# Antibody variants against a bacterial Rieske domain-containing protein

A loop glutamate, ringed by antibody side chains, sits at the centre of this site on a bacterial Rieske domain-containing protein. The binder is an antibody Fv. All complexes are computed models, and the binding outcomes are predicted from them rather than measured.

Target sequence: MTRHRIAGIDDLPEGEMAKYDVGGRTICLANVKGVGFRAIDDRCTHEDESLSEGFLCGEDVECPAHGSRFSFLTGEVSGLPATMPVRVYEVSVDDGSVYVDLAVDAPSSAA

Starting Fv: VH: QVQLVQSGAEVKKPGASVKVSCKAFGYTFLDYAIHWVRQAPGQGLEWVGWILPYGGNTNYAQKFQGRVTMTRDTSISTAYMELSRLRSDDTAVYYCARWNGALMTFDIWGQGTMVTVSS VL: DIQMTQSPSSVSASVGDRVTIACRASESIQEFLNWYQQRPGKAPQLLIYAASYLYSGVPSRFSGSGSGTDFTLTINSLQPEDFATYYCQQGFGYPSTFGGGTKLEIK

Computed backbone of the complex, before any changes:
């Protein structure tokens, strides 16, 4: 259980999302209306595009390239053409900060 | 405490339909996809599809397209799989399984529902 | 579809033995390979996820390794409760696919 601070709660207003480099991973963090903070891998599995540069559509993100959609809750593809899910990260809020839990270690980064 | 509990065994004739239920306990039903996997007697495991409980979106294996319908009732944390136009080779145990997106795996399985299709 | 090939299809072994089971994917699935144990008449149970991570409550005599296309499950010092069928499964793409299974029987 490895918890990393990713943002302050005021850094990302409700209805917005942003990309963060945390613990050797690039993570798309969203403040989902009616749901709260959710985090997924930032890399679209259809094309190697940044999901945080796309569109937040309810609890889904839409990739800017070809419109694949992914659920922030489950990581599953909620809209074609992607055929591979994205990883989800557990999120917690504590004392004004947003944290993500990296359940599986990132690949070793080269120095 | 975290578990999936499925409806009981069914015996059906060819051409009929069956609807299997899968009730979730001990976790937030809306946060996890429910997948369905079947196993014919003495055979391996075969993916049928999934449902996303929050929005109701589904994804079915090509083999089952047009014959399977997955639904859910979020008020009772229950997923359903209905398979129509049954044939003898649909005889199998049908499992529901929770997809854990943080681990990228099926971490919780229902006990299975035996569906027997006999003429 | 990503095909998963398991070998051997069956193994006969004694309590205390070390057993190795192989799983090969038809294309790279990175580390997204899972192992399940299925006892007769029971649902599959998760043993290992992401190729090498032990699920909570699984005994340390189970281990997994591999990445890309070639993966291995190892059981050290077999116990009576380990005689079951083992399946690998890729969580990488749709449809999700399973190996054909390896039945581990008591000698």
């Amino acid at each position: 259980m490895t918890r990393h601070r990713i943002a302050g709660i005021d850094d990302l207003p409700e209805g917005e999302m942003a990309k963060y480099d945390v613990g050797g991973r690039t993570i798309c963090l969203a403040n989902v209306k009616g749901v709260g903070f959710r985090a997924i891998d930032d890399r679209c599995t259809h094309e190697d595009e940044s999901l945080s540069e796309g569109f937040l559509c309810g609890e889904d993100v839409e990739c800017p390239a070809h419109g694949s959609r992914f659920s922030f809750l489950t990581g599953e593809v909620s809209g074609l053409p992607a055929t591979m899910p994205v990883r989800v990260y557990e999120v917690s809020v504590d004392d004004g900060s947003v944290y993500v839990d990296l359940a599986v270690d990132a690949p070793s980064s080269a120095a | 405490q975290v578990q999936l509990v499925q409806s009981g065994a069914e015996v059906k004739k060819p051409g009929a339909s069956v609807k299997v239920s899968c009730k979730a306990f001990g976790y937030t039903f809306l946060d996890y996809a429910i997948h369905w996997v079947r196993q014919a007697p003495g055979q391996g495991l075969e993916w049928v599809g999934w449902i996303l409980p929050y929005g109701g979106n589904t994804n079915y294996a090509q083999k089952f397209q047009g014959r399977v319908t997955m639904t859910r009732d979020t008020s009772i944390s229950t997923a359903y799989m209905e398979l129509s136009r049954l044939r003898s080779d649909d005889t199998a145990v049908y499992y529901c399984a929770r997809w854990n997106g943080a681990l990228m795996t099926f971490d919780i399985w229902g006990q299975g529902t035996m569906v027997t299709v006999s003429s | 579809d990503i095909q998963m090939t398991q070998s051997p299809s069956s193994v006969s072994a004694s309590v205390g033995d070390r057993v190795t089971i192989a799983c090969r994917a038809s294309e790279s699935i990175q580390e997204f390979l899972n192992w399940y144990q299925q006892r007769p008449g029971k649902a599959p149970q998760l043993l290992i996820y992401a190729a090498s991570y032990l699920y909570s409550g699984v005994p340390s005599r189970f281990s997994g390794s591999g990445s890309g296309t070639d993966f291995t499950l190892t059981i050290n010092s077999l116990q009576p409760e380990d005689f079951a069928t083992y399946y690998c499964q890729q969580g990488f793409g749709y449809p999700s696919t399973f190996g054909g299974g390896t039945k581990l029987e008591i000698k």

Heavy- and light-chain residues carry the prefixes H: and L:, and target residues carry none. Numbering is sequential along each chain.

The glutamate, E76, initially accepts hydrogen bonds from H:H35 and L:Y94 and lies against H:A33, H:W50, H:L52 and H:W99. Further out, H:D31 forms a salt bridge with R38, H:G101 pairs with the backbone of V88, and L:F92 rests on M84. Each candidate is compared with the parent sequence, the best design up to that point.

## H:L30F + L:Y49L

The H:L30F + L:Y49L candidate is a far poorer predicted binder and is set aside. In the parent sequence, H:L30 in CDR-H1 grazes L73, and the framework residue L:Y49 grazes V104. The candidate yields no reliable model of the complex. Neither light contact explains so large an effect, and the two edits cannot be judged separately.

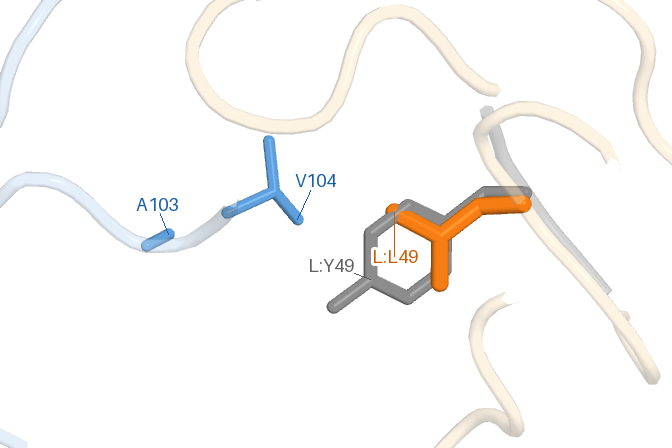
L:Y49L beside A103 and V104, with the old side chain in gray, the new one in orange and target residues in blue. Throughout, dashed lines are the polar contacts of just the one model drawn; the text follows the consensus of the predictions, so the two can differ.

## H:A33H

With H:A33H, predicted binding is greatly reduced, so the parent sequence stands. The methyl group of this CDR-H1 alanine fits against T74 and E76, whereas the histidine variant cannot be placed on the target with confidence. An imidazole ring probably needs more room than the position offers.

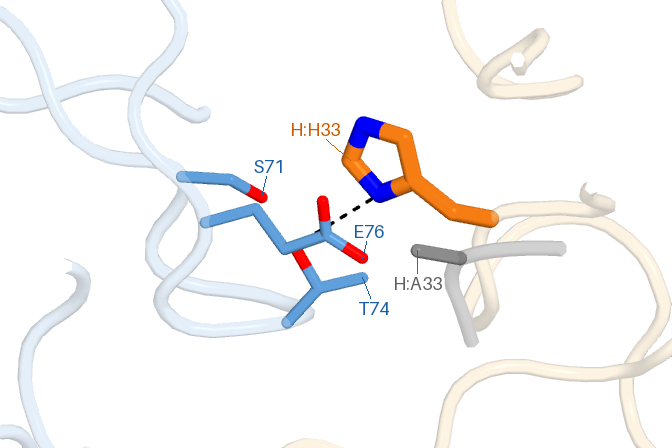
H:A33H with target residues S71, T74 and E76.

## H:Y32W + H:L103P

The H:Y32W + H:L103P candidate is predicted to bind much more weakly and is dropped. Beforehand, H:Y32 only brushes T74, and H:L103 has no consistent target contact; afterwards, the binding geometry is uncertain. Tryptophan might crowd CDR-H1, or proline might distort CDR-H3, but the contacts do not settle the cause.

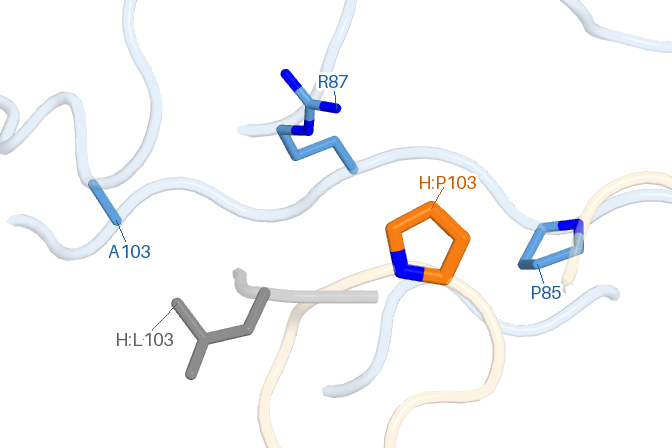
H:L103P laid onto the parent sequence's pose, near P85, R87 and A103.

## H:A33E

H:A33E gives a far poorer predicted binder and is not retained. No dependable arrangement replaces the alanine's fit against T74 and E76. As with histidine, size is a plausible obstacle, and a carboxylate beside E76 may add charge repulsion.

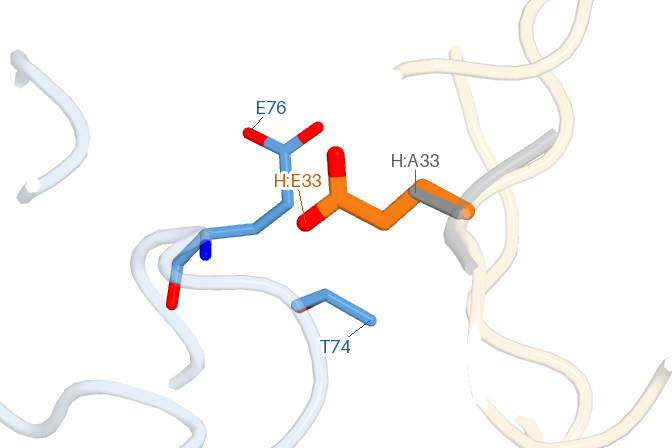
H:A33E superimposed on the parent sequence's pose, with T74 and E76.

## H:G55A

Predicted binding is improved by H:G55A, which enters the parent sequence. Glycine and alanine at this CDR-H2 position both make only glancing contact with E59, so the local contacts do not explain the gain. Alanine restricts backbone freedom and may help hold the loop in a suitable shape.

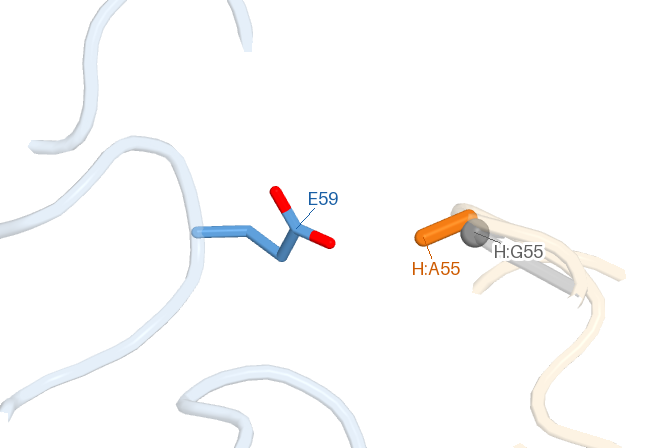
H:G55A next to target residue E59.

## H:L30I + H:L103I

The H:L30I + H:L103I candidate is predicted to bind more weakly, and neither edit is kept. H:I30 sits more firmly on L73 than leucine does, but H:I103 only skims V104, against which H:L103 packs in the current parent sequence. Elsewhere, L:Y53 gains contact with A106, while S78 loses both its packing with H:L52 and its backbone hydrogen bond to H:N57. The losses appear to outweigh the gains, although neither edit can be singled out.

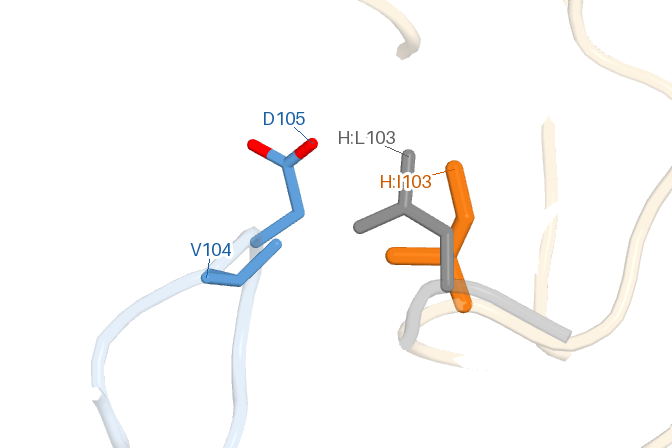
H:L103I with target residues V104 and D105.

## H:G101D

H:G101D sharply reduces predicted binding and is discarded. This CDR-H3 glycine forms a main-chain hydrogen bond with the backbone of V88, and the aspartate variant has no well-defined placement. Such a close approach between backbones probably leaves little space for a side chain.

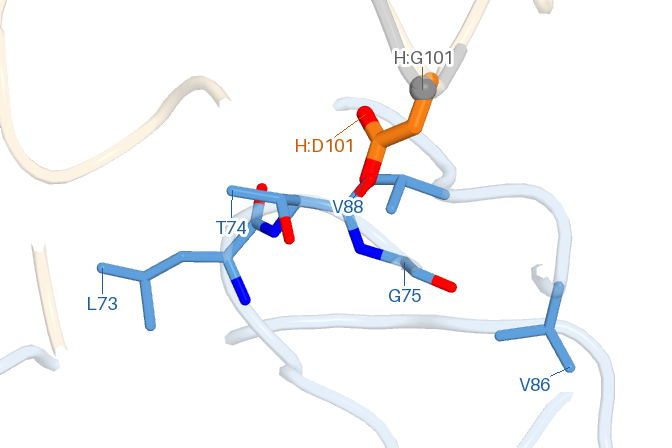
H:G101D laid onto the parent sequence's pose, among L73, T74, G75, V86 and V88.

## H:A33N

The H:A33N candidate is predicted to bind far more weakly, so alanine stays. Its packing on T74 and E76 again gives way to an unreliable model. Because asparagine is neutral, charge alone cannot account for the results here. Histidine, glutamate and asparagine are all larger and more polar than alanine, which suggests a tight space suited to a methyl group.

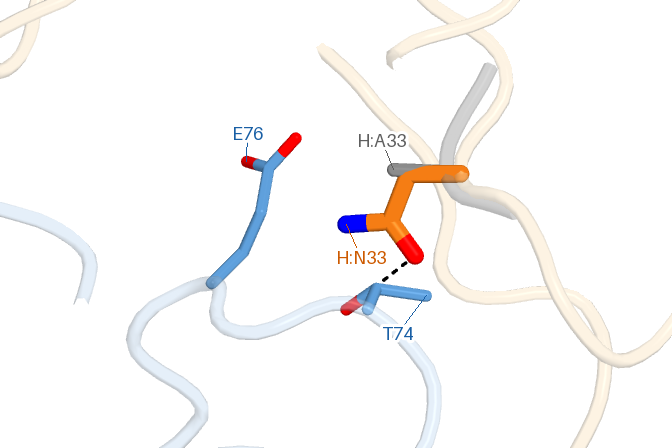
H:A33N beside target residues T74 and E76.

## L:F92Y

Predicted binding is essentially unchanged by L:F92Y, and the parent sequence keeps phenylalanine. Either ring at this CDR-L3 position lies against M84. Aromatic faces pair well with methionine, and the added hydroxyl seems to matter little.

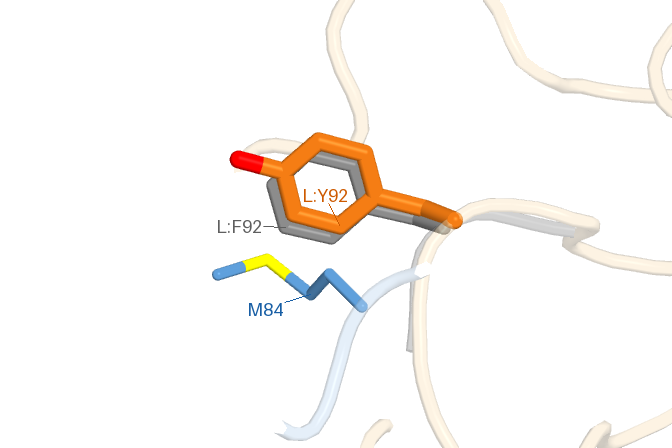
L:F92Y with target residue M84.

## L:F92D

L:F92D makes a poorer predicted binder and is not carried forward. Packing on M84 dwindles to marginal contact with M84 and P85, and H:L52 loses its contact with S78. Taken with the tyrosine result, this suggests that M84 needs a broad nonpolar partner, which a short, charged side chain cannot provide.

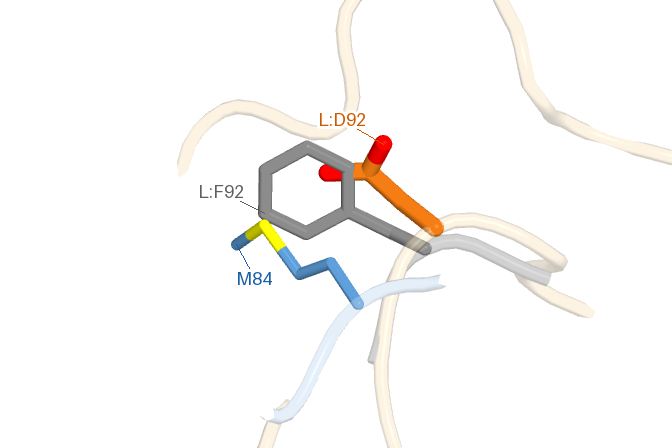
L:F92D with target residue M84.

## H:L30D

With H:L30D, the Fv is predicted to bind much more weakly, and the edit is rejected. Leucine makes only slight contact with L73, yet aspartate leaves no trustworthy model of the complex. That contact alone hardly explains the result. Leucine may support the shape of CDR-H1, or a negative charge may be poorly tolerated here.

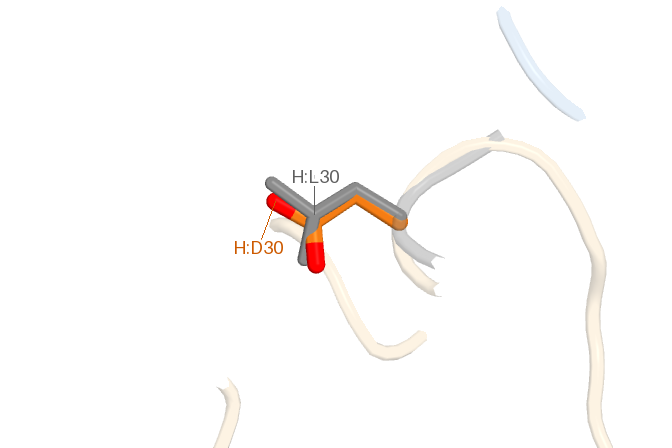
H:L30D, with no target residue close enough to be drawn.

## H:N57L + H:G101F

The H:N57L + H:G101F candidate is a far poorer predicted binder, leaving the parent sequence in place. H:N57 and H:G101 hydrogen-bond to the backbones of S78 and V88, respectively, whereas the candidate's position on the target is unresolved. Leucine lacks asparagine's polar amide, and phenylalanine adds bulk where the backbones meet. Crowding would agree with the H:G101D result, but either edit could contribute.

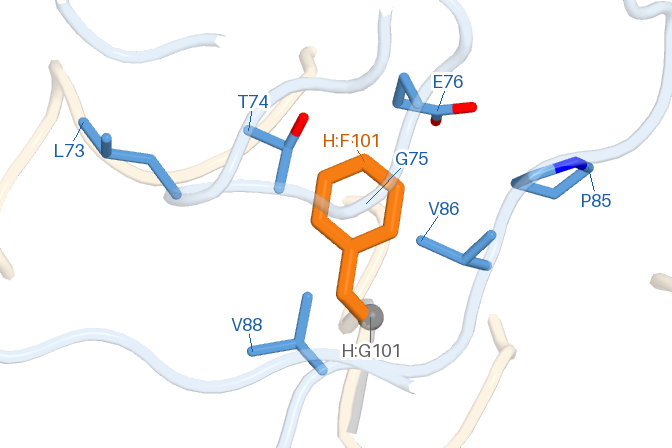
H:G101F superimposed on the parent sequence's pose, near L73 to E76, P85, V86 and V88.

## H:L103V

Predicted binding is reduced by H:L103V, so leucine is retained. H:L103 reaches V104, while the shorter valine keeps no steady hold on the target. Isoleucine also loosens this contact in its paired candidate, suggesting that leucine's reach and branching both matter.

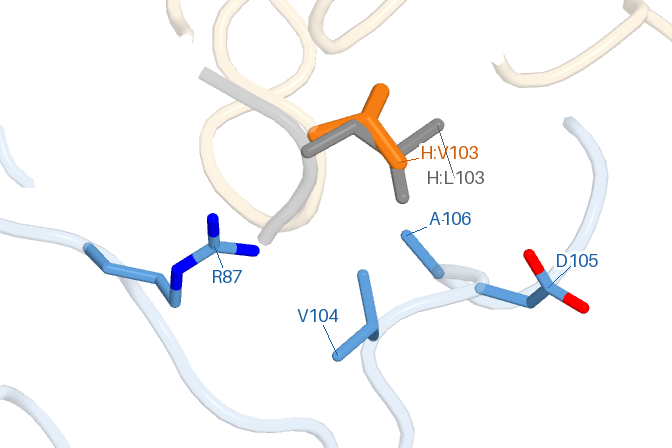
H:L103V with target residues R87, V104, D105 and A106.

## L:F32D

The L:F32D candidate is predicted to bind more tightly and becomes the parent sequence. Phenylalanine at this CDR-L1 position has no lasting target contact, whereas aspartate forms a salt bridge with R87, the likely source of the gain. The contrast with L:F92D is instructive: the same substitution gives up useful packing there, but here it replaces a ring idle at the interface with a complementary charge.

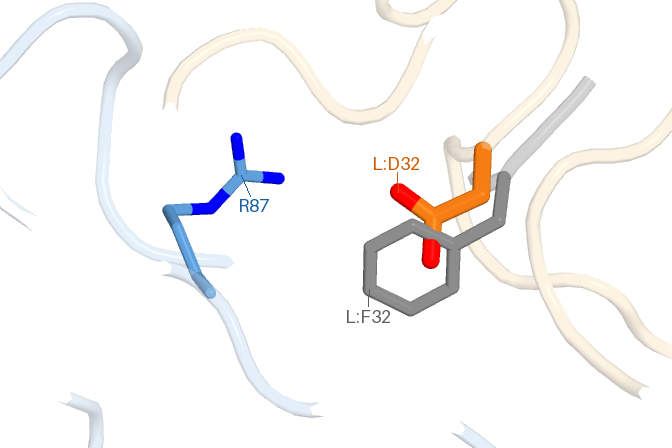
L:F32D beside target residue R87.

## H:W50Y + H:L52I

H:W50Y + H:L52I produces a better predicted binder, and both CDR-H2 edits are adopted. H:W50 lies against E76 and V77; tyrosine keeps the E76 packing and hydrogen-bonds to the V77 backbone. H:I52 preserves leucine's contacts with E76 and S78 but exchanges T74 for S71. New packing also appears between H:N57 and S78, L:A50 and V104, and L:Y94 and M84. A closer fit around the E76 loop is a reasonable explanation, though the credit belongs to the pair.

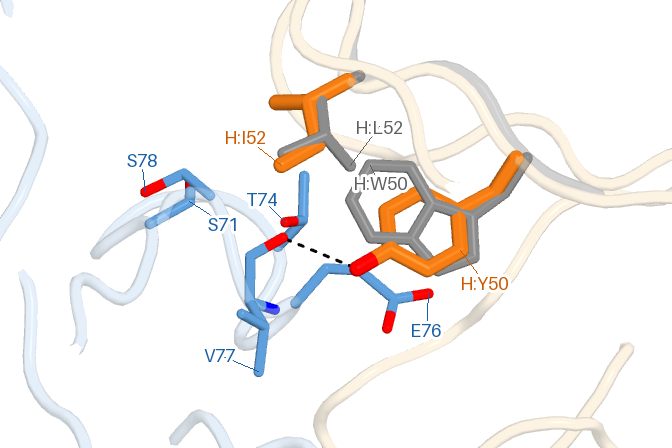
H:W50Y + H:L52I with target residues S71, T74, E76, V77 and S78.

## H:W50Y + H:L52I + H:G55A + L:F32D

The best design of the series carries these four edits and is predicted to bind far more tightly than the starting Fv, with a confidently modelled interface.

Final Fv: VH: QVQLVQSGAEVKKPGASVKVSCKAFGYTFLDYAIHWVRQAPGQGLEWVGYIIPYAGNTNYAQKFQGRVTMTRDTSISTAYMELSRLRSDDTAVYYCARWNGALMTFDIWGQGTMVTVSS VL: DIQMTQSPSSVSASVGDRVTIACRASESIQEDLNWYQQRPGKAPQLLIYAASYLYSGVPSRFSGSGSGTDFTLTINSLQPEDFATYYCQQGFGYPSTFGGGTKLEIK

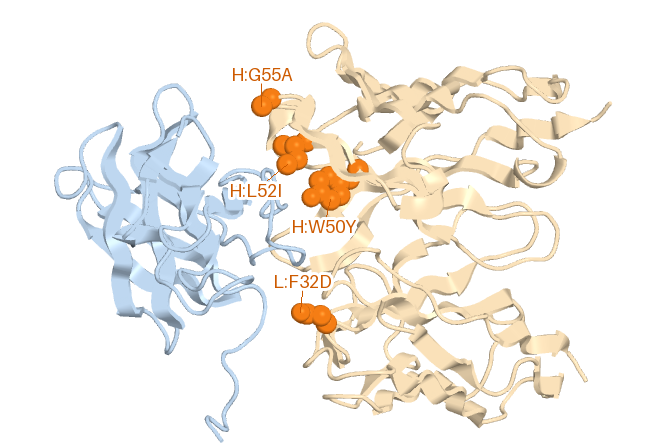
The whole final complex, with the target in pale blue, the binder in pale orange and side chains that differ from the start as orange spheres.

## What the predictions favor

The predictions favor a close enclosure of E76, with hydrogen bonds from H:H35 and L:Y94 and packing from H:A33, H:Y50, H:I52 and H:W99. Nearby target backbone takes polar partners: H:Y50 at V77, L:Y94 at V77 and T83, and H:N57 at S78. Alanine is preferred to glycine at H:55, possibly for loop shape.

Around this core, acidic side chains meet the arginines, H:D31 at R38 and L:D32 at R87. Nonpolar surfaces call for an aromatic ring at L:92 against M84, while H:Y54 covers V35 and L73, and L:Y49, L:A50 and L:Y53 gather around V104. Several of these residues, including H:D31, H:H35 and L:Y94, are never varied, so their roles rest on modelled contacts alone. Leucine remains the favored choice at H:30 and H:103, although neither is a main contact in the final model.

The predictions disfavor aspartate at H:30 or L:92, a shorter side chain at H:103, and added bulk at H:A33 or H:G101, where the target appears to leave room only for the smallest residues.